Minibinder design against an Aspergillaceae integral membrane protein

The target was an integral membrane protein from Aspergillaceae, possibly a single domain of it.

Target sequence: MTIEPHNLGLNLLRLAPLVLSTASLMCGVDQANALRPFSKSPLAKTGGSVLPHWFSGFFDTTIYAVGLSYPLAFATALLNVGKYVGDLDDTTRYLYWAGAAFSAGHFLYGPVAMKIIARMCDKENPGVQNTQTTHEWLDMNFTRIITVDGPAWIMYFAAVLSAASFP

Starting minibinder: LDDIKEEFEDMRDRALDAKDDGDDEEAIRLVFSFQAEYYAEQFEEAREAADDGDDEAIDDIVDDILGFLGDFADLFEDLANN

Backbone model:
Amino acid sequence: MTIEPHNLGLNLLRLAPLVLSTASLMCGVDQANALRPFSKSPLAKTGGSVLPHWFSGFFDTTIYAVGLSYPLAFATALLNVGKYVGDLDDTTRYLYWAGAAFSAGHFLYGPVAMKIIARMCDKENPGVQNTQTTHEWLDMNFTRIITVDGPAWIMYFAAVLSAASFP
Amino acid sequence: LDDIKEEFEDMRDRALDAKDDGDDEEAIRLVFSFQAEYYAEQFEEAREAADDGDDEAIDDIVDDILGFLGDFADLFEDLANN
């Protein structure tokens, strides 16, 4: 058994990837909820001139969540297999590694996300092209959730459960 | 690693210039592209360190990531205020 009730610091480290990944996953859900209205009537027709400006403001606040929670989940997962690995068994170590791989994988979607943002937020001829592009963002975001963000969360949840096993 | 710090500073300056010009798209592109490359490299280095059984190299990678996190946060703040 590798989670000790009296070792708060180590227990928090075992939990950190899961907590941070939960925040990251919720951020992905929030992005979908924020943009989905622009893919539907009436904003699909009327929102094209507003969407680029709205997204700029949304990005300015959301970048902190994305820019911090994903790297911190990755870094704390690495601490669990590095300096603070302690006596974690092979299964728990594998789960933190797998979670770290999925967390790092989130950033591989950056270039695709940027190409979609470029078209969605084009200010030169705003209109239905902008709002129609939100479908591409929603598809990319959902794909990112099921291929990396969700699996990362699942690995960290399983790692915590595995670490909580009694000897 | 010193080269990656210079690349960050070049990216930062270009992103701030793009934001000053009103080109939010270019500023975001610069940041996302740099993050994708940086964290992919850190994962590969961590995987190689693990394959070699070098736990101290993994800790050094984490220290590098945490150090860069402050630089990213400062950049995000500057972009948001611009």

All structures and outcomes described here were computed, not measured.

Design 1. A40L, in the binder's second helix, ranked far better than the starting design. The starting binder could not be placed on the target with confidence, whereas L40 now lay against target F107 and L108. Leucine reaches further than alanine and probably gave the helix a hydrophobic anchor there. This design became the parent.

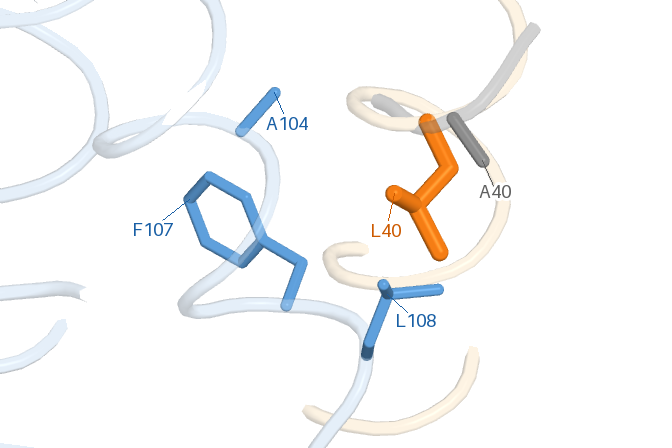
A40L beside target A104, F107 and L108, with the old side chain in gray, the new one in orange and target residues in blue. These views use one predicted model apiece and draw its polar contacts as dashes; the description keeps to bonds found in a majority of the models.

Design 2. A50F, further along helix 2, was superior to the parent by the score. Alanine had touched only target W97, while phenylalanine also reached V81 and Y94, suggesting that the ring filled an underused hydrophobic site. Binder A46 and R47 gained contact with W97 as binder I58 lost it, and binder D55 met target G82. The mutation was carried forward.

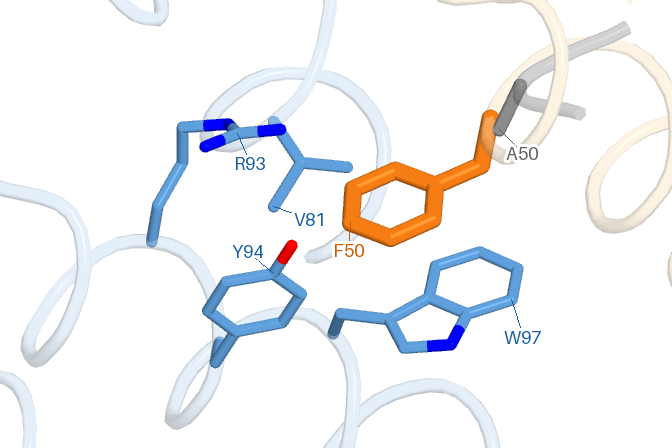
A50F with target V81, R93, Y94 and W97.

Design 3. I28M, early in helix 2, ranked about level with the parent. Methionine kept isoleucine's contacts with target F55 and F59 and extended to M114 and I117. The added reach brought no clear gain, so I28 stayed.

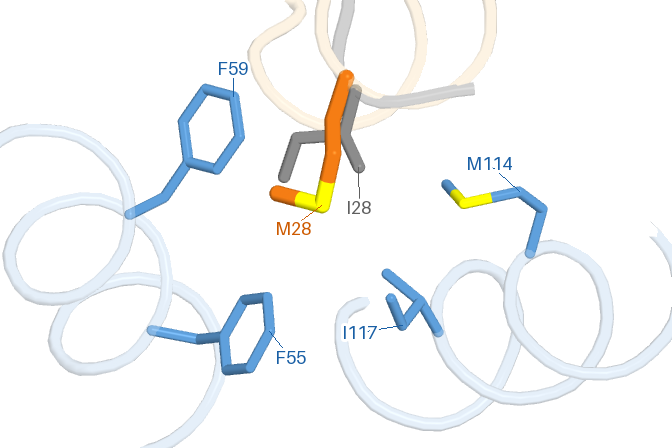
I28M with target F55, F59, M114 and I117.

Design 4. F32M and A36S, a turn apart in helix 2, together ranked better. M32 kept the ring's contacts with target F59 and M114, gave up V66 and G67, and gained I117. Where A36 had rested against target F107, S36 hydrogen-bonded to its backbone, and binder S33 newly touched target M114. A flexible methionine may have fitted more easily, or the small hydroxyl may have helped locate the helix, but neither mutation was tested alone. Both passed into the new parent.

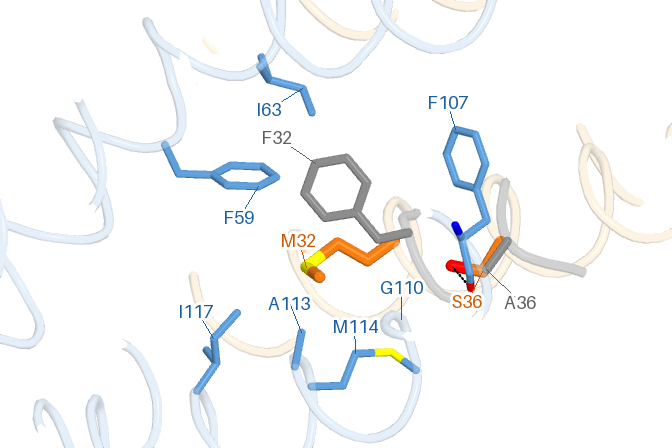
F32M and A36S with target F59, I63, F107, G110, A113, M114 and I117.

Design 5. With R29K in helix 2, the ranking was essentially unchanged. Both long, positive side chains leaned on target M114, which suggested that arginine's guanidinium group was not needed. The parent was kept.

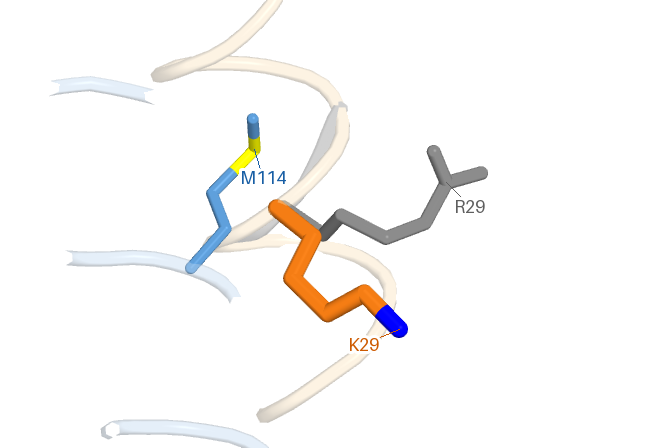
R29K next to target M114.

Design 6. S33T, also in helix 2, was neither superior nor inferior by the score. Threonine touched target M114 as serine had, and its extra methyl group found no new partner. S33 remained.

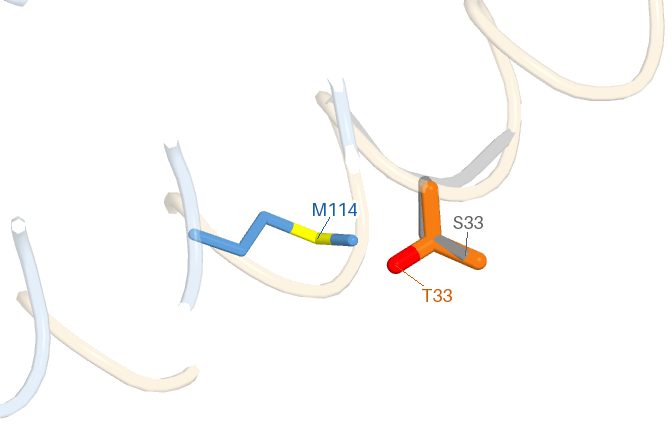
S33T next to target M114.

Design 7. A80R, near the end of helix 3, ranked about the same as the parent. Alanine had grazed target D60, and arginine only brushed D60 and Y64, forming no salt bridge despite the nearby acid. Binder E77 gained a hydrogen bond to target Y64 without evident benefit, and the mutation was not kept.

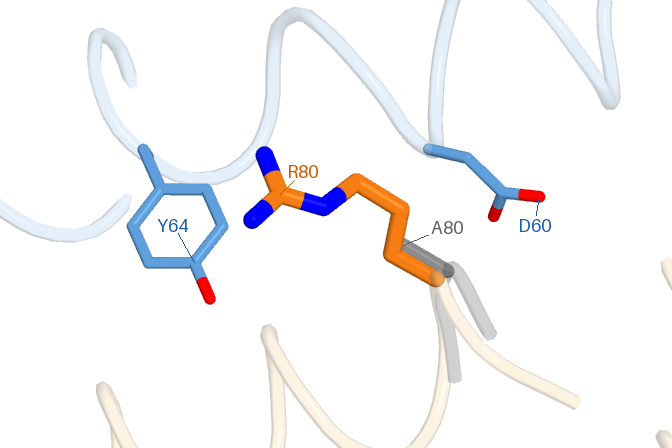
A80R with target D60 and Y64.

Design 8. E25F, at the start of helix 2, left the ranking about where it was. Glutamate had touched target A118, while the ring instead met P52, F55, S56, I117, C121 and K123. Meanwhile, binder G22 lost its backbone hydrogen bond to target K123, and binder L69 lost contact with target P71. These losses may have offset the broader packing, and the parent stood.

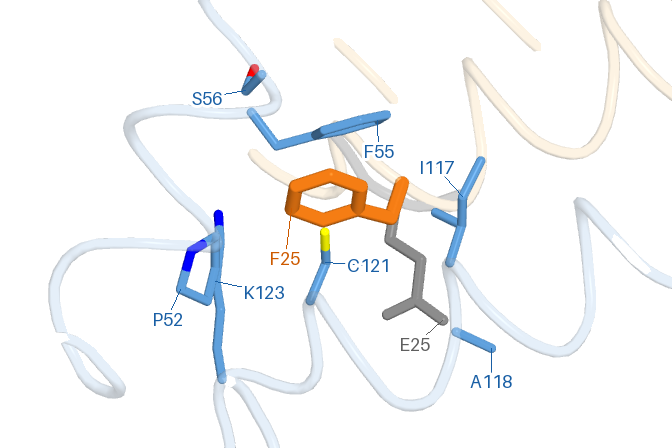
E25F with target P52, F55, S56, I117, A118, C121 and K123.

Design 9. F50A, a return to the starting residue, ranked worse. In the current parent the ring lay against target V81, R93 and W97, and alanine retained only W97. Binder F43 and R47 also came away from W97, and binder S36 lost its hydrogen bond to the target's F107 backbone. Together with design 2, this suggested that a large side chain here helped seat much of helix 2. F50 was retained.

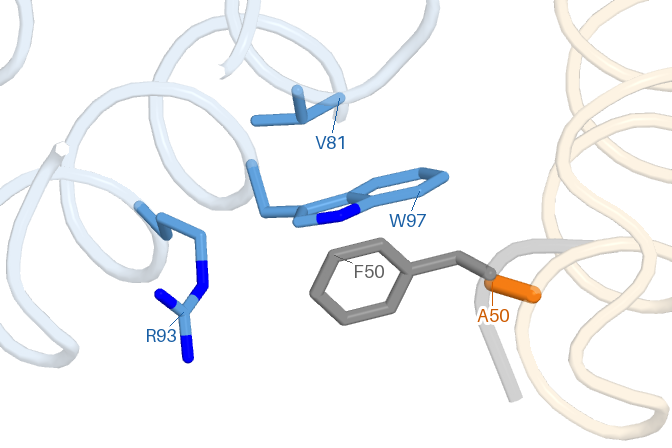
F50A with target V81, R93 and W97.

Design 10. I58H, in helix 3, was inferior by the score. Isoleucine had touched target L78 and G82, while histidine stayed against L78 and hydrogen-bonded to its backbone but left G82. Binder L66 gained target L79, yet three more distant binder contacts disappeared: G22 with target K123, M32 with target F59, and the S36 bond to target F107. The polar ring may have suited this nonpolar site poorly and shifted the binder, so that one new hydrogen bond did not compensate. The parent kept I58.

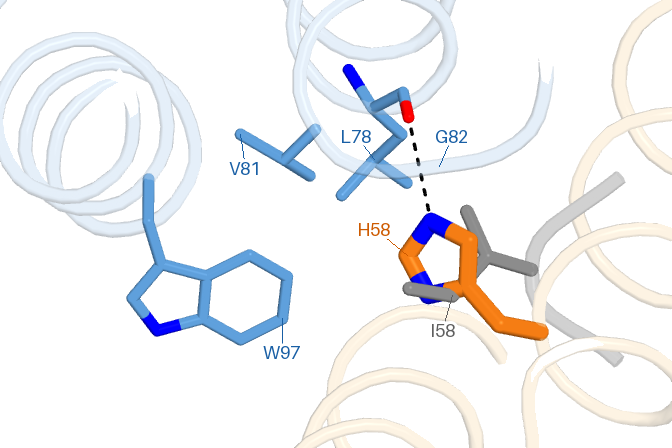
I58H with target L78, V81, G82 and W97.

Design 11. V62I, a turn further along helix 3, ranked far worse. Valine had nestled among target A75, L78 and L79, but the larger isoleucine lost A75. Binder D55 parted from target G82 and binder I58 from target L78, and the S36 hydrogen bond was lost. The likely cause was a site too tight for one more carbon, which would have wedged the helix away from the target. V62 stayed.

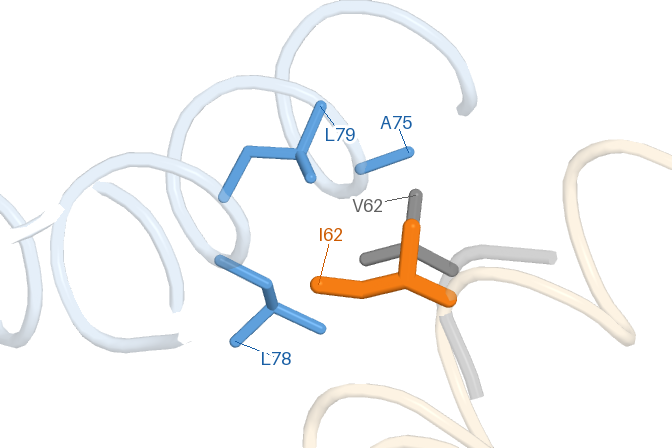
V62I with target A75, L78 and L79.

Design 12. D59L and A80D, both in helix 3, ranked on a par with the parent. D59 had touched target K83 and hydrogen-bonded to its backbone, whereas leucine met target Y84 instead. D80 came closer to target D60 than alanine had, bringing two negative charges together, and binder I58 lost target G82. Either both mutations mattered little or their effects cancelled, and neither was adopted.

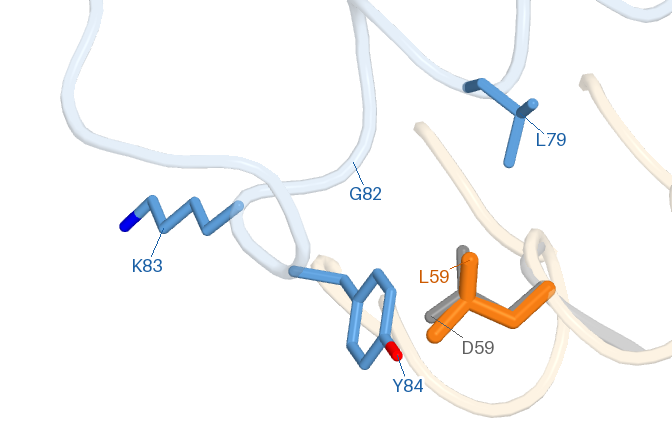
D59L with target L79, G82, K83 and Y84.

Design 13. The helix 3 pair I65L and E77A was inferior to the parent by the score. L65 kept isoleucine's contact with target F74 and added A75. Binder residue 77 still hydrogen-bonded to target Y64, since that bond used its backbone. The losses lay elsewhere, between binder G22, M32 and I58 and target K123, F59 and G82, respectively. The local contacts did not explain the decline, and neither mutation could be singled out. Both were dropped.

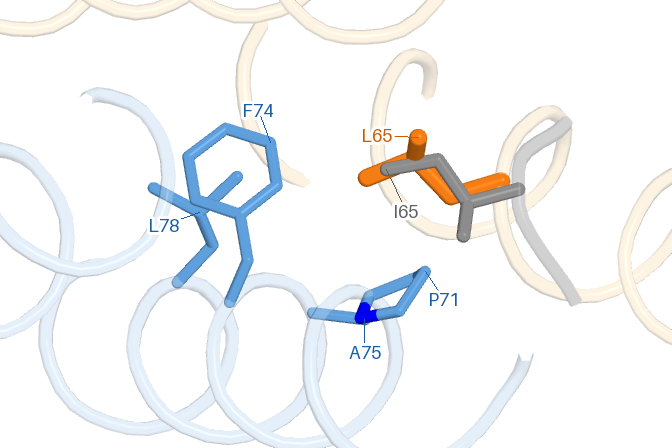
I65L with target P71, F74, A75 and L78.

Design 14. L40M in helix 2 and L69A in helix 3 made no clear difference to the ranking. Methionine covered target F107 and L108 as leucine had, consistent with a need for a sizeable hydrophobic side chain at binder position 40. L69 had rested on target P71 and L72, while alanine only skimmed L68 and L72. Binder I65 gained target A75, and binder I58 lost target G82. The smaller residue at 69 seemed tolerated, at least in this pair, and the parent was unchanged.

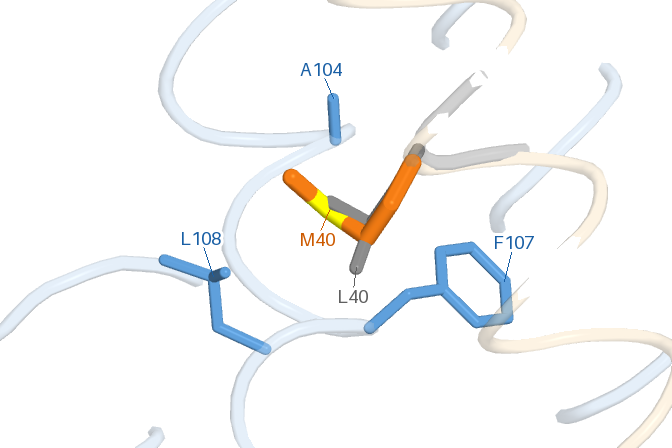
L40M with target A104, F107 and L108.

Design 15. R29V ranked much like the parent. Valine touched target M114 just as arginine and lysine had, so neither length nor positive charge appeared important at this binder position. R29 was kept.

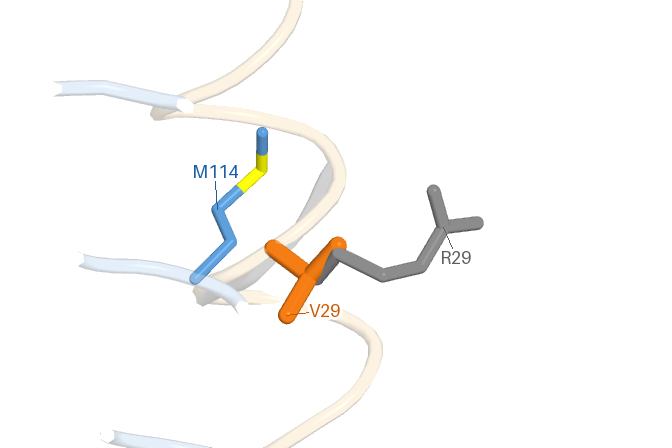
R29V next to target M114.

Design 16. R47A combined with F50A, both in helix 2, ranked worse. Residue 47 went from leaning on target W97 to faint contact with it, and residue 50 again kept W97 but lost V81 and R93. Binder F43 gained target A100 and binder I58 gained target W97, while binder D55 and I58 both left target G82. F50A alone had also ranked worse, so losing the ring could account for the result, leaving the effect of R47A unclear. The parent was retained.

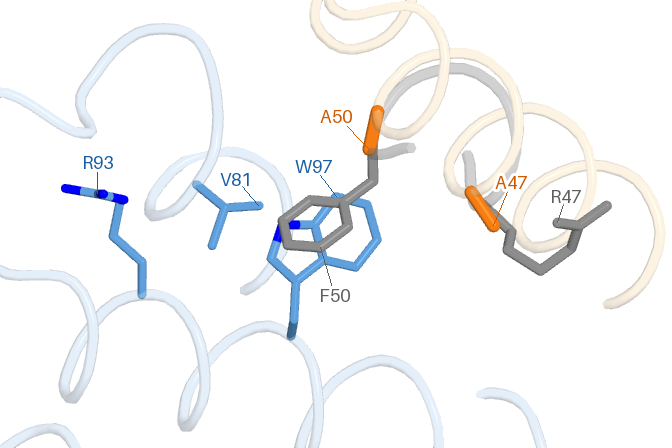
R47A and F50A with target V81, R93 and W97.

Design 17. F50Y was comparable to the parent by the score. Tyrosine preserved the contacts with target V81 and W97, though not R93. Since both aromatics served and alanine did not, a ring against V81 and W97 was probably what counted. F50 stayed.

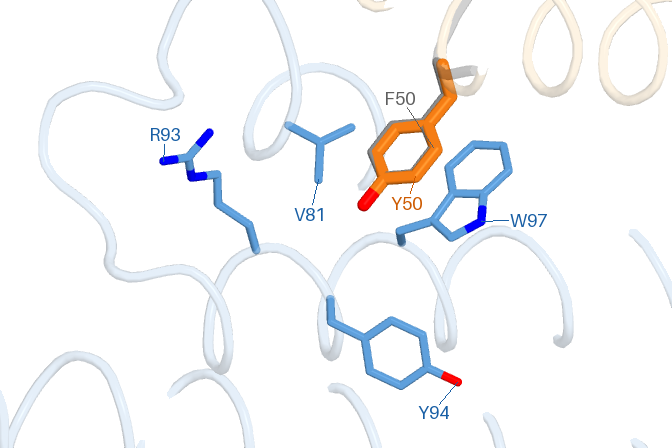
F50Y with target V81, R93, Y94 and W97.

The best overall was design 4, which carried F32M, A36S, A40L and A50F. It ranked far better than the start, and its interface was predicted with confidence.

Final minibinder: LDDIKEEFEDMRDRALDAKDDGDDEEAIRLVMSFQSEYYLEQFEEAREAFDDGDDEAIDDIVDDILGFLGDFADLFEDLANN

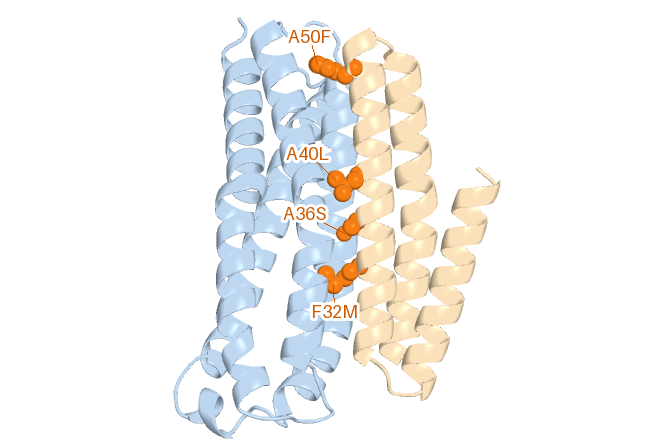
The final complex, with the target in pale blue, the binder in pale orange and side chains that differ from the start as orange spheres.

The predictions favored a mostly hydrophobic interface carried by binder helices 2 and 3. The clearest needs were a sizeable nonpolar residue at binder 40, against target F107 and L108, and an aromatic at binder 50, against target V81 and W97. Leucine served at 40, as did methionine in a paired test, and phenylalanine or tyrosine served at 50. Methionine at binder 32, near target F59, M114 and I117, was favored jointly with serine at 36, which bonded to the target's F107 backbone. Helix 3 did best with a compact valine at 62 and a nonpolar isoleucine at 58, both beside target L78.

Several modelled contacts were never probed by mutation. Binder F43 sat among target F74, W97, A101 and A104, binder Y39 against target P71 and F107, and binder F76 along target I63, Y64, G67 and L68. Binder K19 formed a salt bridge with target D60.

Binder positions 25, 28, 29, 33 and 80 tolerated the substitutions tried, and touching more target residues did not by itself improve the ranking. The predictions argued against alanine at 40 or 50, histidine at 58, the pairing of I65L with E77A, and even the small increase from valine to isoleucine at 62.